An aspartate in a loop of our target, a bacterial cytoplasmic protein, offers a negative charge between two hydrophobic neighbours, a valine and a phenylalanine. Our binder is an antibody Fv. The structures and binding outcomes we discuss are computational estimates, and none has been measured.

Here is the target: MQKINFHKNDNTEQKCEPDYITAHEYCMFNRRLLEHDKRCGCFHCLKVFDTKELEWVDFGLTALCPYCGIDAVIGESAGYPLTEEFLQKMRDYWFSY

And here is the starting binder: VH: DVQLQESGPSLVKPSQTLSLTCSVTGDSITGGLWSWIRKFPGNRLEYMGFVYRRGITHYNPSLKSRISITRDTSKNQYYLDLNSVTTEDTATYYCANRSKDYWGQGTLVTVSA VL: DIVLTQSPATLSVTPGNSVSLSCRASQSIGKDLHWYQQKSHESPRLLIKYADILNSGIPSRFSGSGSGTDFTLSINSVETEDFGMYFCQQRSFGLITFGGGTKLEIK

Predicted complex (target, then binder):
């Protein structure tokens, strides 16, 4: 039997990865999801704002935070809380400092 | 068509400031994210940082004490200043924009006594 | 800081054969991994974005795969115009970093 090394993809428990880690994939190539959202948040500068304010990079496919210029934006449809507390956890994990 | 063109000295002495200009045509620099990237001898690439709307900047931590990226929107140009250079700063310097993967041609800067 | 490690450093291939280039990230970056080609005397050119999305205008013989820490660029039936340097790049964490590159050369 071949072992599959899915450190982040071991589907035995949702608790294997905290939500603030799994939320990261929603900050890239996210135009399609964000087009249907009204709210989004930046986990670099911690601002929560209207998706109408977004700017875009990567051929218009990835959201850029209009306040800090970092592509660290997740939208409400990603399924994670858009609270300062949750965004702070993401910042603490994904960024130095 | 958007074009980026680097300009500046090809030779800089150690301890001096390396200063380069990127001239942009075909798009306004008031929007978008405008970057500097360098390629060392041996083909290693290093992202140096960017300037963004309202003069927002973000720099590679390894360069943070030495680097400044500024812009002049009236000239549609942005600039790199790298202080206190050493021979380790010898590289080809590119300006680039992330929106649609625009790059300049690159300019070789040699740091030598 | 995210470190991207590319292997091999040099890959010799006869045109018409297929190759795979490896990029490994020091920690998970999801699919935030992009591939560039740089030929002599040219600026880098984006080939693959977000691990597996072919950039517009890039030949379909190029493809990408991977997620997390292990990523692969594949070139099916290498053509003579494909020789040059290949770099992986990640854009997460507010700082773009590049791998050390793989030189693709004629065997």
């Amino acid at each position: 039997m071949q072992k599959i090394n899915f450190h982040k993809n071991d589907n035995t428990e949702q608790k294997c990865e905290p939500d603030y880690i799994t939320a990261h994939e929603y900050c890239m190539f996210n135009r399609r999801l964000l087009e249907h959202d009204k709210r989004c948040g930046c986990f670099h500068c911690l601002k929560v704002f209207d998706t109408k304010e977004l700017e875009w990079v990567d051929f218009g496919l990835t959201a850029l935070c209009p306040y800090c210029g970092i592509d660290a934006v997740i939208g409400e449809s990603a399924g994670y809380p858009l609270t300062e507390e949750f965004l702070q956890k993401m910042r603490d994990y994904w960024f130095s400092y | 068509d958007v074009q980026l063109q680097e300009s500046g000295p090809s030779l800089v002495k150690p301890s001096q400031t390396l200063s380069l200009t990127c001239s942009v045509t075909g798009d306004s620099i008031t929007g978008g994210l405008w970057s500097w990237i360098r390629k060392f001898p041996g083909n290693r690439l290093e992202y140096m940082g960017f300037v963004y709307r309202r003069g927002i900047t973000h720099y590679n931590p390894s360069l943070k004490s030495r680097i400044s990226i500024t812009r002049d929107t009236s000239k549609n140009q942005y600039y790199l200043d790298l202080n206190s250079v050493t021979t380790e700063d010898t590289a080809t310097y590119y300006c680039a924009n992330r929106s649609k993967d625009y790059w300049g041609q690159g300019t070789l800067v040699t740091v030598s006594a | 800081d995210i470190v991207l490690t590319q292997s091999p450093a040099t890959l010799s291939v006869t045109p018409g054969n297929s190759v795979s280039l490896s990029c490994r990230a020091s920690q998970s970056i999801g699919k935030d991994l992009h591939w560039y080609q740089q030929k002599s005397h040219e600026s880098p050119r984006l080939l693959i974005k977000y691990a597996d999305i072919l950039n517009s205008g890039i030949p379909s013989r190029f493809s990408g795969s991977g997620s997390g820490t292990d990523f692969t660029l594949s070139i099916n039936s290498v053509e003579t115009e494909d020789f040059g340097m290949y770099f992986c790049q990640q854009r997460s964490f507010g700082l773009i970093t590049f791998g050390g590159g793989t030189k693709l050369e004629i065997k």

Binder residues carry H: or L: for the heavy or light chain, numbered sequentially along each, while target residues have no prefix. At the outset, H:Arg98 rests against Val57 and forms salt bridges with Asp71 and our aspartate, Asp58. Each variant is made from the best design so far, the parent.

## Variant 1

The L:Arg91→Glu variant's predicted affinity sinks below the parent's. This CDR-L3 arginine grazes Asp58, and with glutamate the complex cannot be modelled reliably. We may infer that acid facing acid is unfavourable.

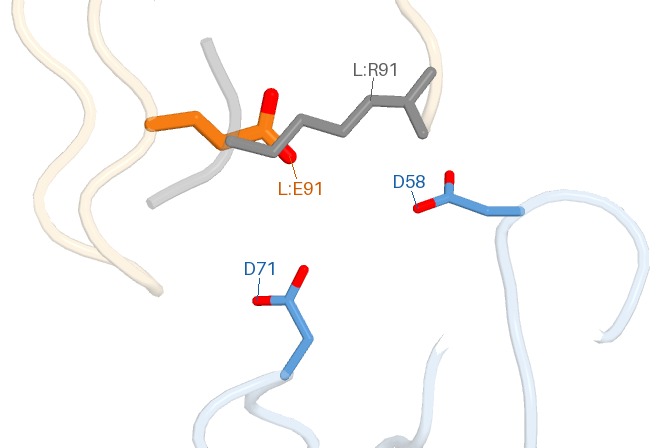
L:Arg91→Glu near Asp58 and Asp71, with the old side chain gray, the new one orange and target residues blue. Each close-up shows one of several predicted models, with close polar atoms joined by dashes; the description keeps to bonds found in a majority of the models.

## Variant 2

What H:Arg98→Asn does to predicted binding is weaken it. Short, neutral asparagine cannot replace the salt bridges from CDR-H3 to Asp58 and Asp71, which probably explains why no dependable binding position emerges.

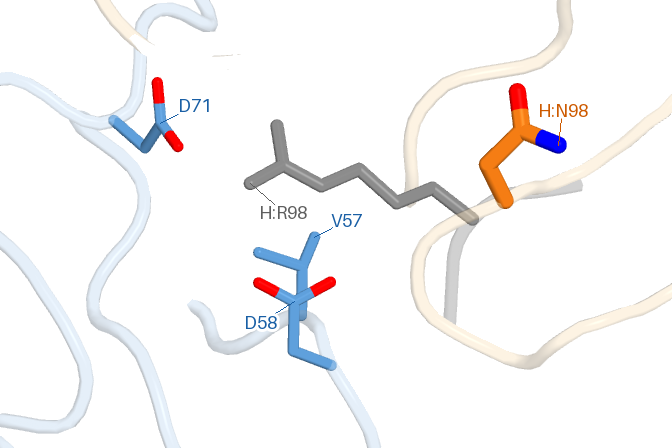
H:Arg98→Asn laid onto the parent's pose, with Val57, Asp58 and Asp71.

## Variant 3

Carrying L:Ile29→Val, L:Arg91→Glu and L:Phe93→Ile, the binder is impaired in predicted binding. Of the original residues, only the arginine reaches the target, and the variant's placement is uncertain. The glutamate is unfavourable alone, so we learn little about its companions.

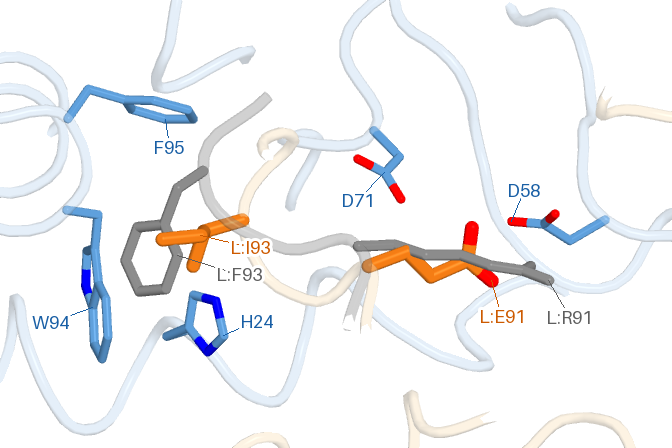
L:Phe93→Ile and L:Arg91→Glu, with His24, Asp58, Asp71, Trp94 and Phe95.

## Variant 4

Here is the call for H:Arg98→Tyr, H:Asp101→Tyr and L:Tyr50→His: predicted binding is down. In the parent, H:Asp101 has no regular partner and L:Tyr50 brushes Asp58. The variant finds no clear pose. Losing the arginine's salt bridges is a plausible cause, though we cannot separate the mutations.

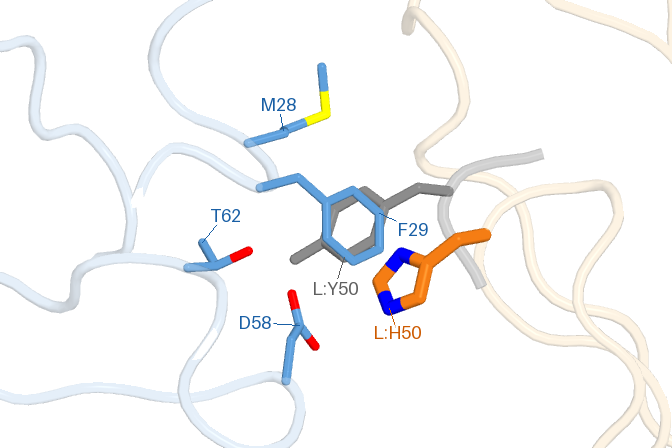
L:Tyr50→His, with Met28, Phe29, Asp58 and Thr62.

## Variant 5

The binder bearing H:Ser99→Val, L:Ile29→Leu and L:Gly94→Tyr is predicted to perform like the parent. None of the old residues holds a lasting contact. Now H:Val99 makes a backbone hydrogen bond with Phe59, L:Leu29 grazes Met28, and L:Tyr94 lies against Ile70 and Phe95.

The binder also shifts, bringing H:Tyr52 to Glu55, L:Lys49 to Phe59 and L:Tyr50 to Leu61. More contact need not mean a better prediction, and we keep the parent.

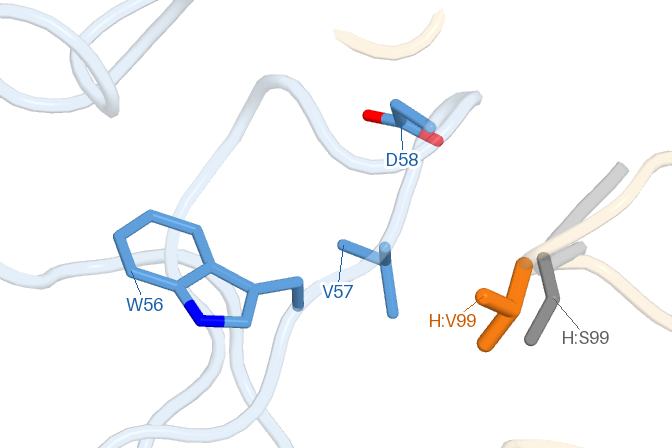
H:Ser99→Val, with Trp56, Val57 and Asp58.

## Variant 6

Relative to the parent, H:Tyr52→Trp, H:Asp101→Asn and L:Arg91→Leu make the predicted interaction weaker. Neither heavy-chain residue steadily engages the target beforehand, and the new arrangement is unresolved. Removing the positive charge near Asp58 may contribute.

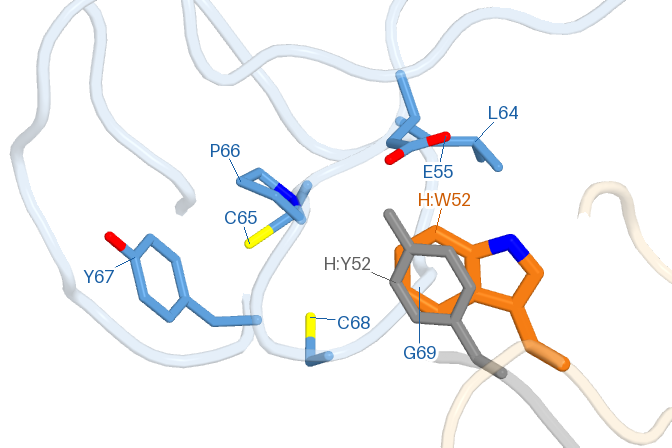
H:Tyr52→Trp, with Glu55 and the stretch from Leu64 to Gly69.

## Variant 7

With H:Leu33→Phe, H:Arg53→Asn and L:Ile29→His, predicted affinity falls below the parent's. These loop positions have no consistent target partners in the parent, and the variant cannot be placed with confidence, so contacts offer no explanation.

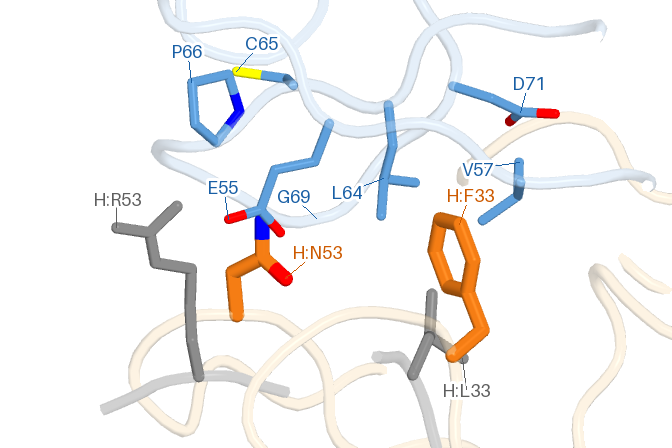
H:Arg53→Asn and H:Leu33→Phe laid onto the parent's pose, with target residues including Glu55, Leu64 and Pro66.

## Variant 8

H:Tyr52→Arg weakens predicted binding and leaves the pose in doubt. This CDR-H2 tyrosine has no stable contact to lose, so the cause is unclear. Evidently, adding positive charge near an acidic site is not enough in itself.

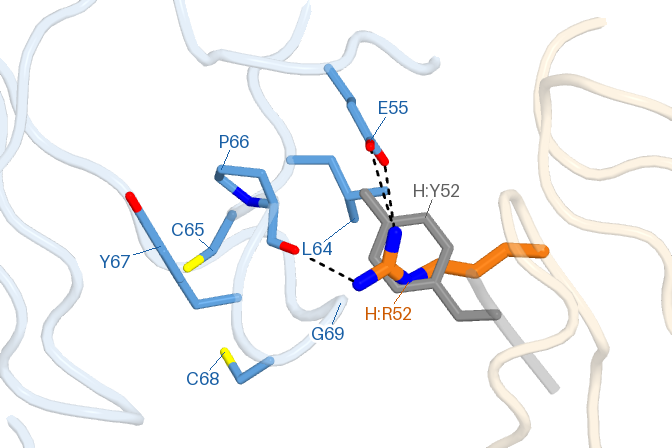
H:Tyr52→Arg, with Glu55 and the stretch from Leu64 to Gly69.

## Variant 9

Carrying H:Arg54→Lys, the binder is greatly improved in predicted binding. Yet neither residue at this CDR-H2 position maintains contact with the target. Instead the pose shifts: H:Arg53 hydrogen-bonds to the backbone of Pro66, and H:Arg98 gains a backbone-to-backbone hydrogen bond with Asp58.

The effect seems indirect, perhaps through how the loop settles. This becomes our parent, and we now read contacts from its pose.

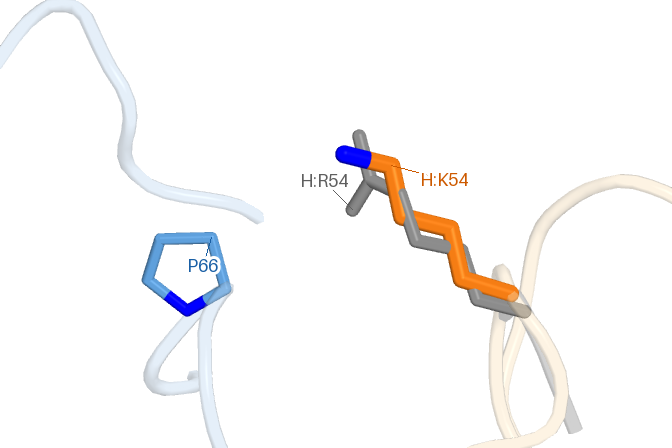
H:Arg54→Lys, with Pro66.

## Variant 10

For L:Gly94→Asp, the call is that predicted binding is sharply down. The glycine in CDR-L3 lightly meets Ile70 and Phe95, while aspartate yields no trustworthy complex. Tyrosine is tolerated here in variant 5, in a different background, so the trouble may be a negative charge beside hydrophobic residues and Asp71, more than size.

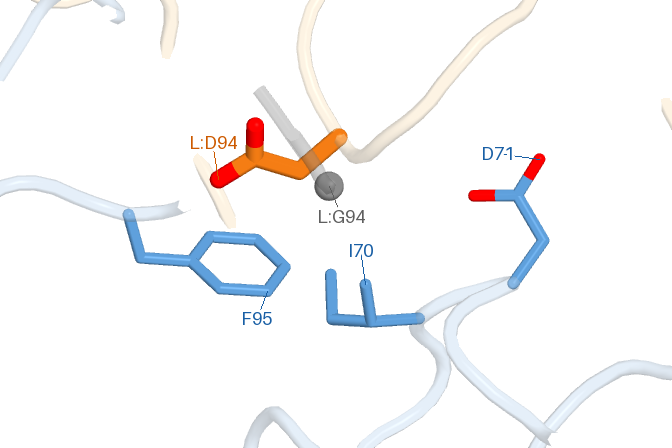
L:Gly94→Asp, with Ile70, Asp71 and Phe95.

## Variant 11

The binder bearing H:Gly31→Lys, H:Leu33→Val and L:Ile29→Val is predicted to underperform the parent badly. In the parent, H:Leu33 nestles against Leu64, L:Ile29 skims His24 and Met28, and H:Gly31 has no steady partner. The variant has no well-defined pose. Shorter valines might lose that hydrophobic contact, but no mutation is isolated.

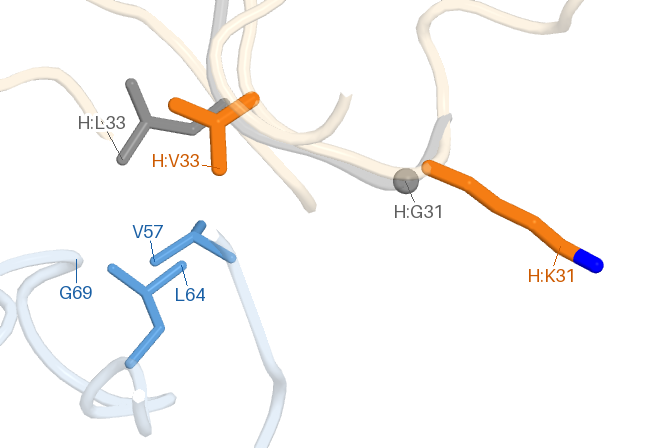
H:Leu33→Val and H:Gly31→Lys laid onto the parent's pose, with Val57, Leu64 and Gly69.

## Variant 12

Relative to the parent, L:Arg91→Asn makes the predicted interaction much weaker. The arginine by now forms a salt bridge with Asp58, whereas asparagine merely brushes Asp71. H:Arg98 also loses its backbone hydrogen bond with Asp58. Together with the glutamate and leucine variants, this suggests that the position needs a long, positive side chain.

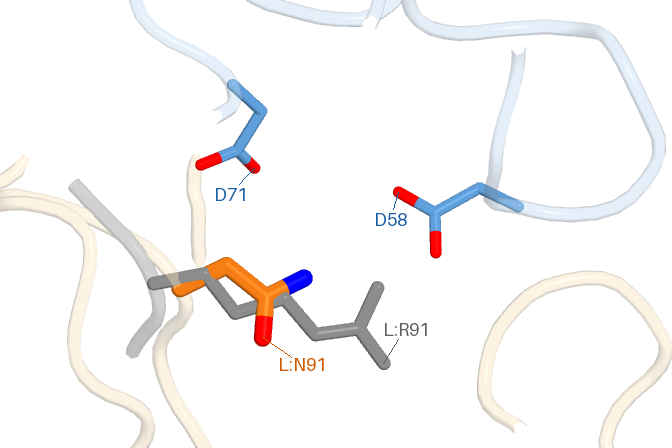
L:Arg91→Asn, with Asp58 and Asp71.

## Variant 13

The H:Ile56→Arg variant's predicted affinity drops far below the parent's. This CDR-H2 isoleucine sits against Tyr67 and Cys68, and with arginine no reliable pose remains. A compact hydrophobic side chain probably suits that surface better than a long, charged one.

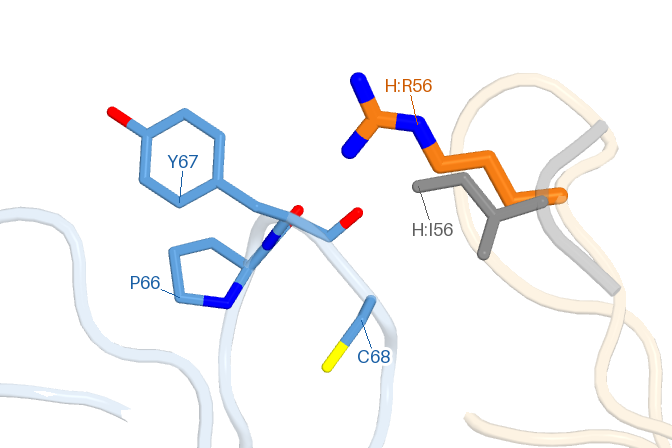
H:Ile56→Arg laid onto the parent's pose, with Pro66, Tyr67 and Cys68.

## Variant 14

What L:Gly30→Phe, L:Phe93→Leu and L:Leu95→Arg do to predicted binding is strengthen it. In CDR-L1, where glycine has no lasting contact, L:Phe30 covers His24, Glu25 and Met28. In CDR-L3, L:Leu93 keeps the old phenylalanine's contacts with Trp94 and Phe95, adds His24, Phe43 and Ala72, and hydrogen-bonds through its backbone to Asp71. L:Arg95 bonds to the backbone of Trp94, which the old leucine does not engage.

Nearby, L:Gly94 gains a backbone hydrogen bond to Asp71, and H:Arg98 and L:Arg91 press against Asp58. A closer hydrophobic fit and added hydrogen bonds plausibly help, but the credit is shared. We carry all three mutations forward.

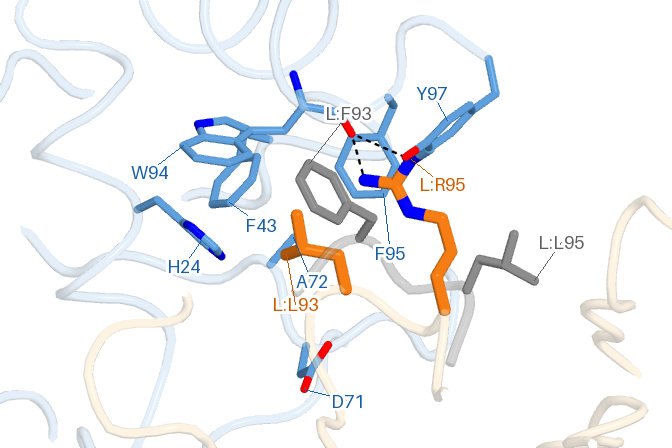
L:Phe93→Leu and L:Leu95→Arg, with target residues including His24, Phe43, Asp71, Trp94 and Phe95.

## Variant 15

Carrying H:Arg53→Tyr, L:Tyr50→Leu and L:Gly94→Gln, the binder is severely impaired in predicted binding. H:Tyr53 trades a salt bridge with Glu55 for a hydrogen bond and packing, and lets go of Pro66. L:Leu50 keeps Phe29 and Leu61 and adds Phe59 but, lacking a hydroxyl, loses the hydrogen bonds to Asp58 and Thr62.

L:Gln94 retains the backbone bond to Asp71, bonds to the backbone of Gly69 and leans on Ile70. Meanwhile H:Phe50 leaves Gly69, and H:Tyr52 loses its packing with Glu55 and its bond to the backbone of Cys65. The lost polar contacts may outweigh the gains, though we cannot single out one mutation.

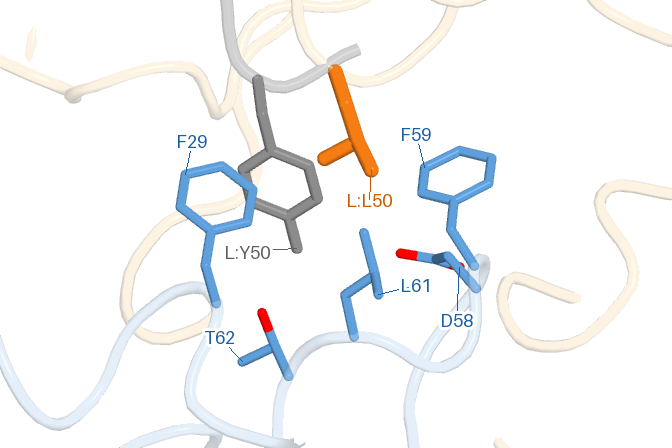
L:Tyr50→Leu, with Phe29, Asp58, Phe59, Leu61 and Thr62.

## What the predictions favor

Our best design is variant 14, combining H:Arg54→Lys, L:Gly30→Phe, L:Phe93→Leu and L:Leu95→Arg. It has a confidently modelled interface and is predicted to bind far better than the start.

Here is its sequence: VH: DVQLQESGPSLVKPSQTLSLTCSVTGDSITGGLWSWIRKFPGNRLEYMGFVYRKGITHYNPSLKSRISITRDTSKNQYYLDLNSVTTEDTATYYCANRSKDYWGQGTLVTVSA VL: DIVLTQSPATLSVTPGNSVSLSCRASQSIFKDLHWYQQKSHESPRLLIKYADILNSGIPSRFSGSGSGTDFTLSINSVETEDFGMYFCQQRSLGRITFGGGTKLEIK

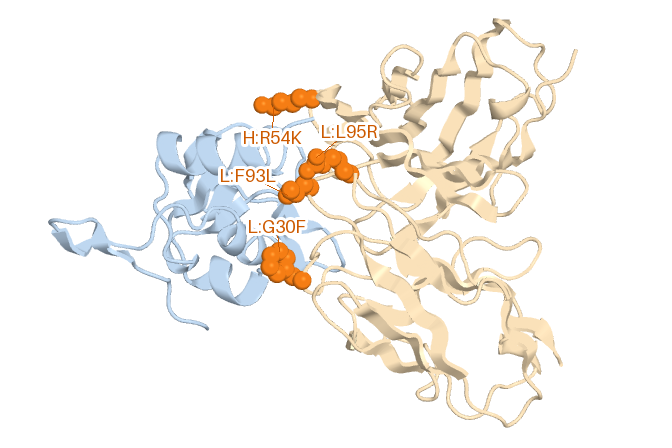
The whole final complex, with the target pale blue, the binder pale orange and side chains that differ from the start as orange spheres.

The predictions favor arginines facing the target's acids: H:Arg98 at Asp58 and Asp71, L:Arg91 at Asp58 and, less directly tested, H:Arg53 at Glu55. Tyrosines at H:52 and L:50 combine packing with hydrogen bonds, and CDR-H3 pairs its backbone with Asp58 and Phe59.

Around these, the models favor hydrophobic side chains: H:Leu33 at Leu64, H:Ile56 at Cys68, L:Phe30 over Met28, and L:Leu93 among Phe43, Trp94 and Phe95. They also favor lysine over arginine at H:54, apparently indirectly. They advise against removing the charges that meet Asp58, putting an acid at L:91 or L:94, and replacing H:Tyr52 or H:Ile56 with arginine.